Target, the EH domain of Aspergillus fumigatus actin cytoskeleton-regulatory complex protein pan1: DQAKFEQLFKSAVGDSQTMDGEKAKELLLRSRLPGSELSKIWVLSDTTKSGQLFFPEFALAMYLCNLRITGRELPSTLPDKIKNEVSGM

Starting design, an 83-residue minibinder: SSEEKFKKAFDKYLELDDEILEFVSYAAIFIYKLMLRAYGKLSEKTFEEFKTDFELYILAFEKKGLKEAAEEVKKAFEEEFNQ

A model of the two together, with the target as the first chain:
Amino acid sequence: DQAKFEQLFKSAVGDSQTMDGEKAKELLLRSRLPGSELSKIWVLSDTTKSGQLFFPEFALAMYLCNLRITGRELPSTLPDKIKNEVSGM
Amino acid sequence: SSEEKFKKAFDKYLELDDEILEFVSYAAIFIYKLMLRAYGKLSEKTFEEFKTDFELYILAFEKKGLKEAAEEVKKAFEEEFNQ
Repeated sequence: DQAKFEQLFKSAVGDSQTMDGEKAKELLLRSRLPGSELSKIWVLSDTTKSGQLFFPEFALAMYLCNLRITGRELPSTLPDKIKNEVSGM
Repeated sequence: SSEEKFKKAFDKYLELDDEILEFVSYAAIFIYKLMLRAYGKLSEKTFEEFKTDFELYILAFEKKGLKEAAEEVKKAFEEEFNQ
């Protein structure tokens, strides 16, 4: 379950536990979303405010991309329970 | 219409390259389970939105010929939605 996303994440970033801004930007740009939306997605996803995305933060970023790809709105802020789950992993 | 929204989303997923669609689909599975852990259960609306997304991922992977990816999403779908 978690293992499949984690496996895909590790194949993209190698031994690192985080995805740096350049790699994450590269993958997010391939979603075909406008840069302004990607910036918003990044801000929501970087729950630790580290400037990098840990794998649960990257999963959140890809899910938020999915919302936009399908025409759904992004939340203005994450619900606290989601933020806590993502940042505490 | 909802048929038009479904078709539009399907077409968008087909435009994504294979790796990105894999990231999108597997991330959705991960986030679904994370939300279940956080809330215990999901609203009917949210549950149905994930179900529709999983169905679209399966269809898109099948259209792309990515049988293994389709089977991974099907497995997650069956575990979570008993279908």

The binder's second helix lay along a largely hydrophobic surface formed by target Phe5, Leu8, Leu27, Phe58, Ala59, Met62, Tyr63 and Ile82. Target Arg30, Asn66, Arg72 and Glu85 offered polar contacts. All structures and binding effects described here were computed, not measured.

Trial 1 made I20F/A27G. Binder Ile20 had touched target Leu27 and Arg30, and Ala27 had rested on target Phe5 and Ala59. The variant's predicted affinity was higher than the start's, and it became the best design so far. Phe20 additionally reached target Ser31 and Met62, while Gly27 only grazed the surface. Broader packing or relieved crowding may have helped.

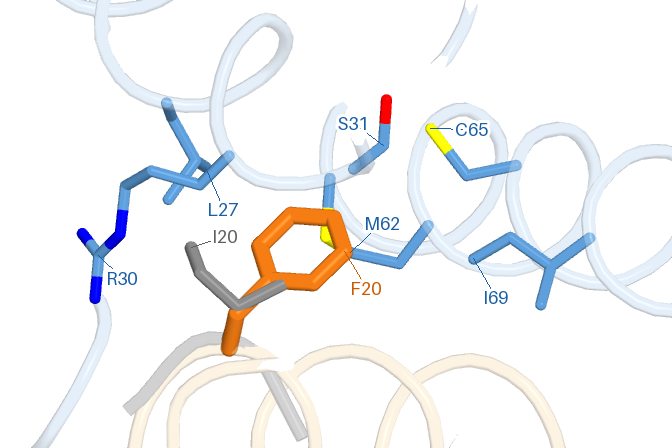
I20F (old side chain gray, new orange) beside target Leu27, Arg30, Ser31 and Met62 (blue). Each close-up shows one of several predicted models, with close polar atoms joined by dashes; only those that persist from model to model count as bonds in the text.

Trial 2 made Y39M/K75N. Binder Tyr39 had lain against target Lys81 and Ile82; Lys75 had no lasting contact. Incorporating the pair was predicted to leave affinity about the same, and it was not kept. Met39 retained only target Ile82, suggesting that the ring's contact with Lys81 mattered little.

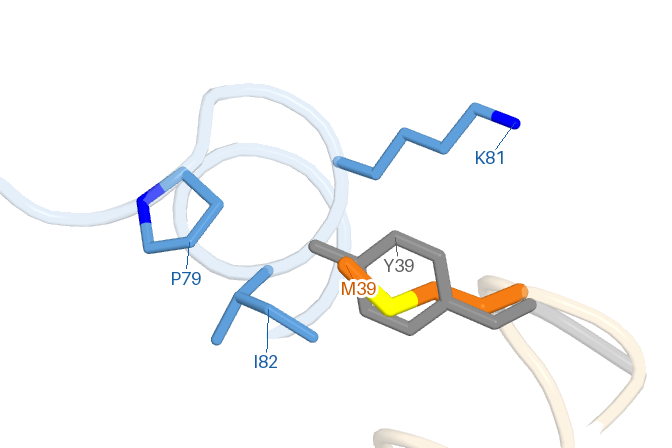
Y39M beside target Pro79, Lys81 and Ile82.

Trial 3 made I31Y/L34N/Y57M. Binder Ile31 had touched target Ala59, Leu60 and Tyr63, Leu34 had covered target Ile82, Glu85 and Val86, and Tyr57 had hydrogen-bonded to target Asn66. The mutations pushed modelled binding sharply downward and were dropped. Tyr31 traded target Ala59 for Ile82, while Asn34 and Met57 made only faint contact. A bulky ring and a short polar side chain probably fitted this hydrophobic stretch poorly.

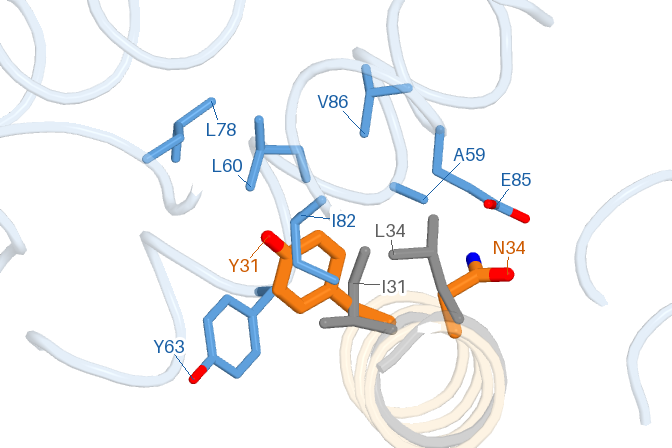
I31Y/L34N beside target Ala59, Tyr63, Ile82 and Glu85.

Trial 4 made D17S/F23M/V24Q. Binder Asp17 had formed a salt bridge with target Arg30, Phe23 had sat among target Phe5, Leu8, Leu27, Phe58 and Met62, and Val24 had touched target Asn66. Predicted affinity was probably lower, and the variant was set aside. Ser17 and Gln24 hydrogen-bonded to their predecessors' partners, but Met23 kept only target Leu8 and Phe58. The new bonds perhaps failed to offset thinner packing.

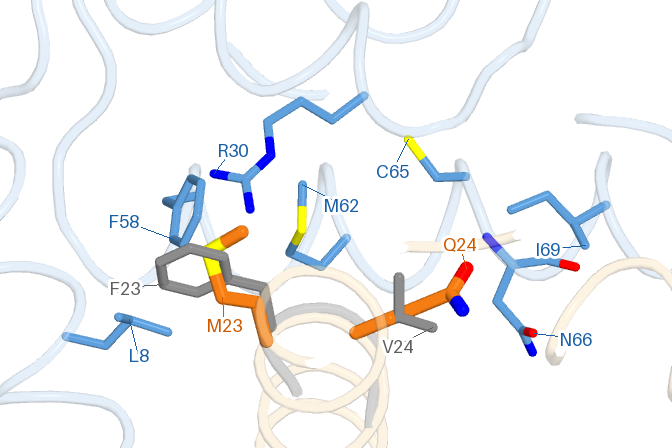
F23M/V24Q beside target Leu8, Phe58, Met62 and Asn66.

Trial 5 made F23M/F30Y/Y57F. Binder Phe23 had filled its hydrophobic pocket, Phe30 had touched target Gln2, Phe5, Phe55, Pro56, Ala59 and Met89, and Tyr57 had bonded to target Asn66. Incorporating these was predicted to boost affinity, and all were carried forward. Met23 this time also held target Leu27 and Met62, Tyr30 lost target Gln2 and Met89, and Phe57 leaned on target Asn66. These contacts did not readily explain the gain.

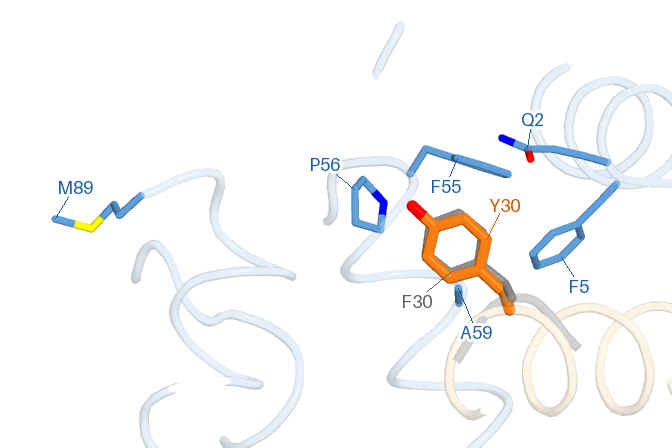
F30Y beside target Phe5, Phe55, Pro56 and Ala59.

Trial 6 made M23K/L34R/E72N. Binder Met23 had occupied the pocket, Leu34 had touched target Ile82 and Glu85, and Glu72 had brushed target Asp1 and Lys4. The set pushed computed binding downward and was dropped. Lys23 sat near target Arg30, Arg34 gained a salt bridge to target Glu85 but lost Ile82, and Asn72 had no steady partner. Placing charges on hydrophobic surface, one beside a like charge, was the likely cost.

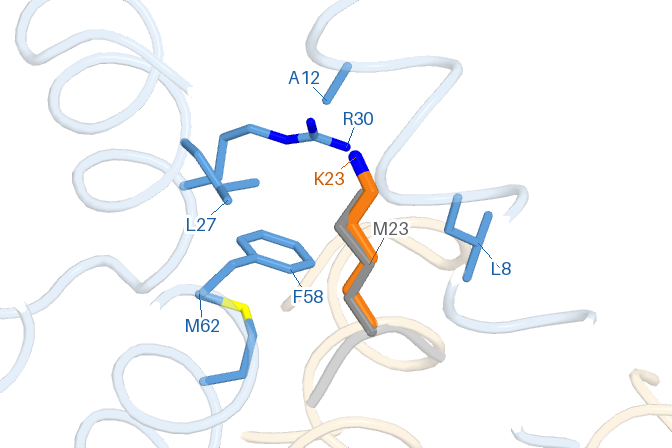
M23K beside target Leu8, Arg30, Phe58 and Met62.

Trial 7 made E15K/F20I/Y26F. Binder Glu15 had made a backbone hydrogen bond with target Arg32, Phe20 had spanned target Leu27, Arg30, Ser31 and Met62, and Tyr26 had touched target Asp1, Lys4, Phe5 and Leu8. Predicted affinity roughly matched that of the best design so far, which stayed. Lys15 rested on target Arg32, Ile20 on target Arg30, and Phe26 on target Lys4 and Phe5. New packing by binder Ala28 and Ala38 may have compensated for the losses.

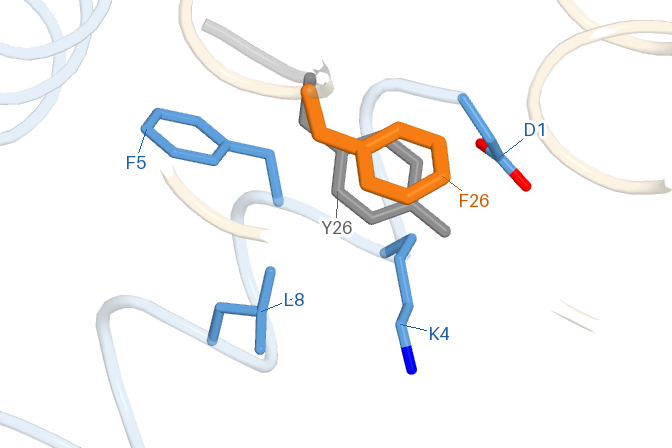
Y26F beside target Asp1, Lys4, Phe5 and Leu8.

Trial 8 made D17S/Y26F/E72K. Binder Asp17 had paired with target Arg30, while Tyr26 and, faintly, Glu72 had met the target's N-terminal end. Incorporating these was expected to reduce affinity, and none was kept. Ser17 hydrogen-bonded to target Arg30, Lys72 touched target Asp1, and Phe26 lay on target Gln2, Phe5 and Phe55. The repositioned ring may have disturbed binder Tyr30, which lost target Phe5.

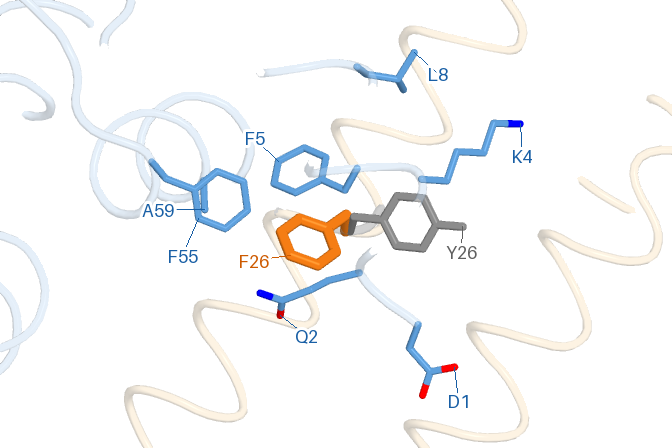
Y26F beside target Gln2, Phe5, Leu8 and Phe55.

Trial 9 made A38E/F57T. Binder Ala38 had made a backbone hydrogen bond with target Lys81, and Phe57 had touched target Asn66. Modelled binding basically went nowhere, and neither mutation was kept. Glu38 preserved the bond and added packing, but approached the like charge of target Glu85; these effects perhaps cancelled. Thr57 lost steady contact, so a ring there seemed dispensable.

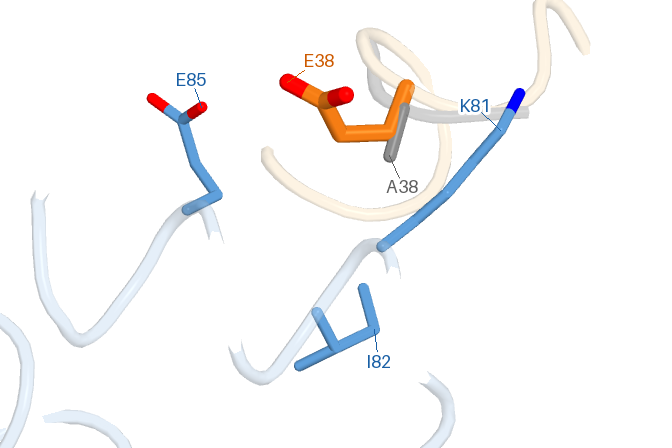
A38E beside target Lys81, Ile82 and Glu85.

Trial 10 made D17P/S25A/E78N. Binder Asp17, in the loop before the second helix, had paired with target Arg30; Ser25 and Glu78 had no stable target partners. Predicted affinity was higher, making this the best design so far. Pro17 only skimmed target Arg30, and Ala25 and Asn78 stayed off the interface, but binder Tyr26, Ile29 and Tyr30 gained contacts with target Gln2. A stiffer loop or steadier helix may have outweighed the lost salt bridge.

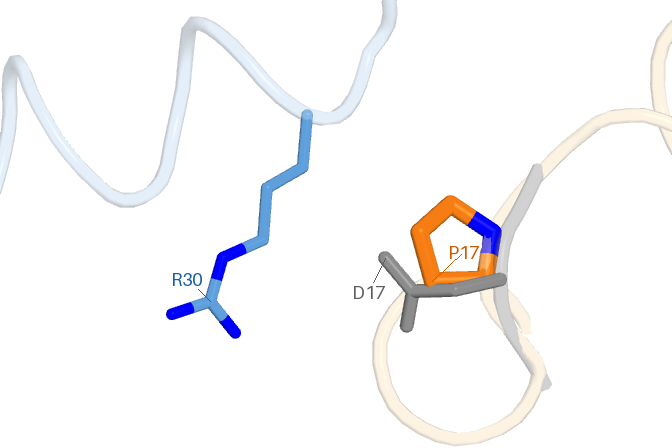
D17P beside target Arg30.

Trial 11 made Y13L/Y26F/M35F. Binder Tyr13 had hydrogen-bonded to target Asn66 and touched Ile69 and Thr70; Tyr26 had met target Gln2, Lys4, Phe5 and Leu8; Met35 had touched target Tyr63 and Ile82. The mutations pushed predicted binding downward and were dropped. Leu13 lost target Asn66, Phe26 lost target Gln2 and Leu8, and Phe35 lost target Tyr63. Any of these losses could have contributed.

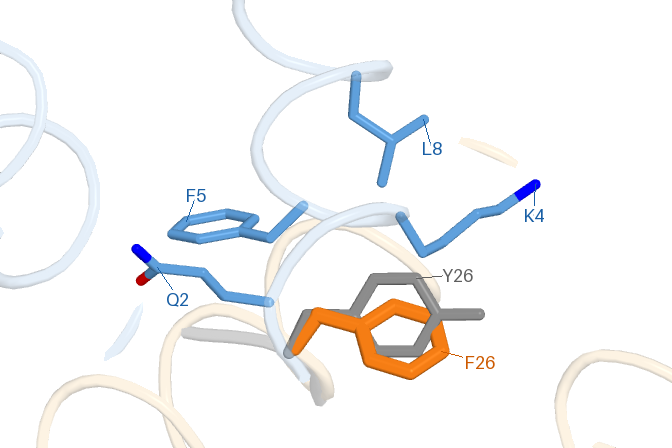
Y26F beside target Gln2, Lys4, Phe5 and Leu8.

Trial 12 made F20I/Y30F/F57Y, restoring starting residues. Binder Phe20 had reached target Ser31 and Met62, Tyr30 had covered the patch around target Phe55, and Phe57 had touched target Asn66. Incorporating these was predicted to leave affinity largely unaltered, and they were not kept. Ile20 held just target Leu27 and Arg30, Phe30 added target Met89, and Tyr57 regained its hydrogen bond. This hinted that the gains in trials 1 and 5 owed more to A27G and F23M, though neither was tested alone.

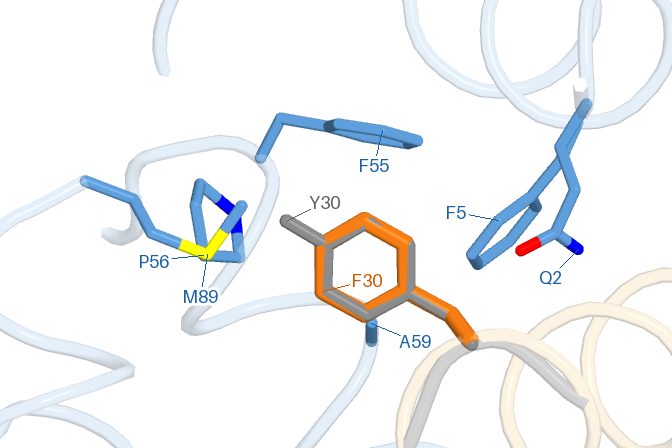
Y30F beside target Gln2, Phe55, Pro56 and Met89.

Trial 13 made G27I/I31L/Y39L. Binder Gly27 had grazed target Phe5, Ala59 and Met62, Ile31 had touched target Ala59, Leu60 and Tyr63, and Tyr39 had met target Lys81 and Ile82. The set drove computed binding far downward and was dropped. Ile27 pressed on the residues glycine had grazed, Leu31 lost target Leu60, and Leu39 kept both partners. Bulk at binder position 27 may have wedged the helix outward, since Phe20 and Met23 both lost target Leu27.

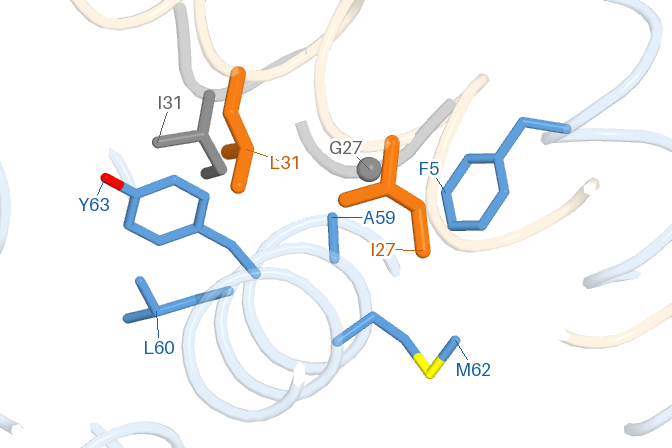
G27I/I31L beside target Phe5, Ala59, Leu60 and Met62.

Trial 14 made Y13T/Y30T/F57D. Binder Tyr13 and Phe57 had both met target Asn66, and Tyr30 had covered target Gln2, Phe5, Phe55, Pro56 and Ala59. Predicted affinity was far lower, and the variant was discarded. The binder shifted: Thr13 hydrogen-bonded to the backbone of target Ile69, Thr30 kept only target Gln2 and Ala59, and Asp57 engaged target Asn66 and Arg72. Polar contacts apparently could not replace the lost aromatic packing.

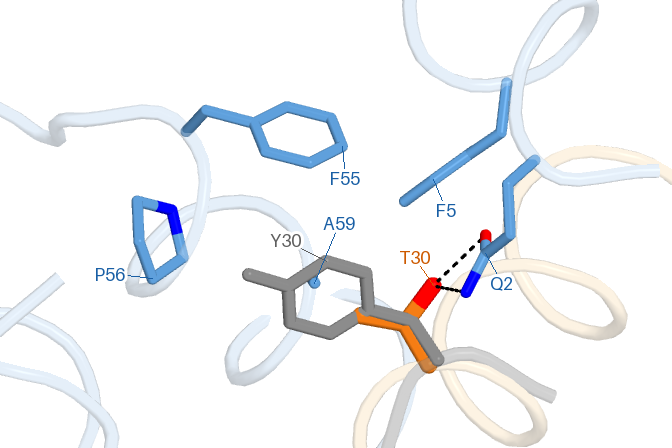
Y30T beside target Gln2, Phe5, Phe55 and Ala59.

The best design overall came from trial 10, carried D17P/I20F/F23M/S25A/A27G/F30Y/Y57F/E78N, and was predicted to bind far better than the start: SSEEKFKKAFDKYLELPDEFLEMVAYGAIYIYKLMLRAYGKLSEKTFEEFKTDFELFILAFEKKGLKEAAEEVKKAFNEEFNQ

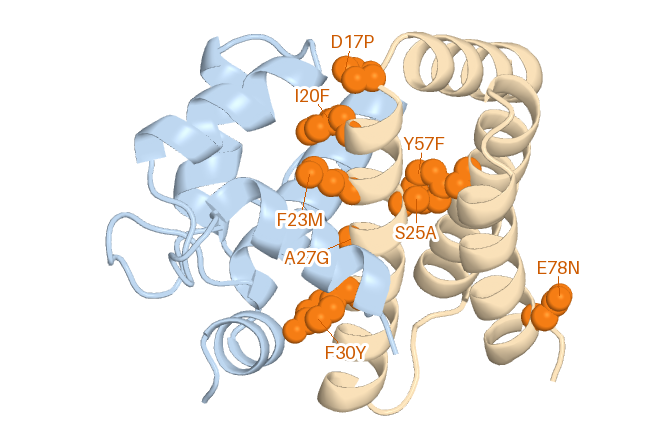
The final complex, with the target pale blue, the binder pale orange and side chains differing from the start as orange spheres.

Because mutations came in groups, each position's preference was an inference. The predictions favored a hydrophobic face on the binder's second helix: Phe or Ile at 20, Met or Phe at 23, a tiny residue at 27, Tyr or Phe at 30, Ile at 31 and Leu at 34. Tyr13, Tyr26 and Met35 were the safer choices around that core, and Pro suited loop position 17, while positions 38, 39 and 57 tolerated some change. The predictions argued against bulk at 27, charged or polar residues at 23 and 34, and trading the rings at 13 and 30 for small polar side chains.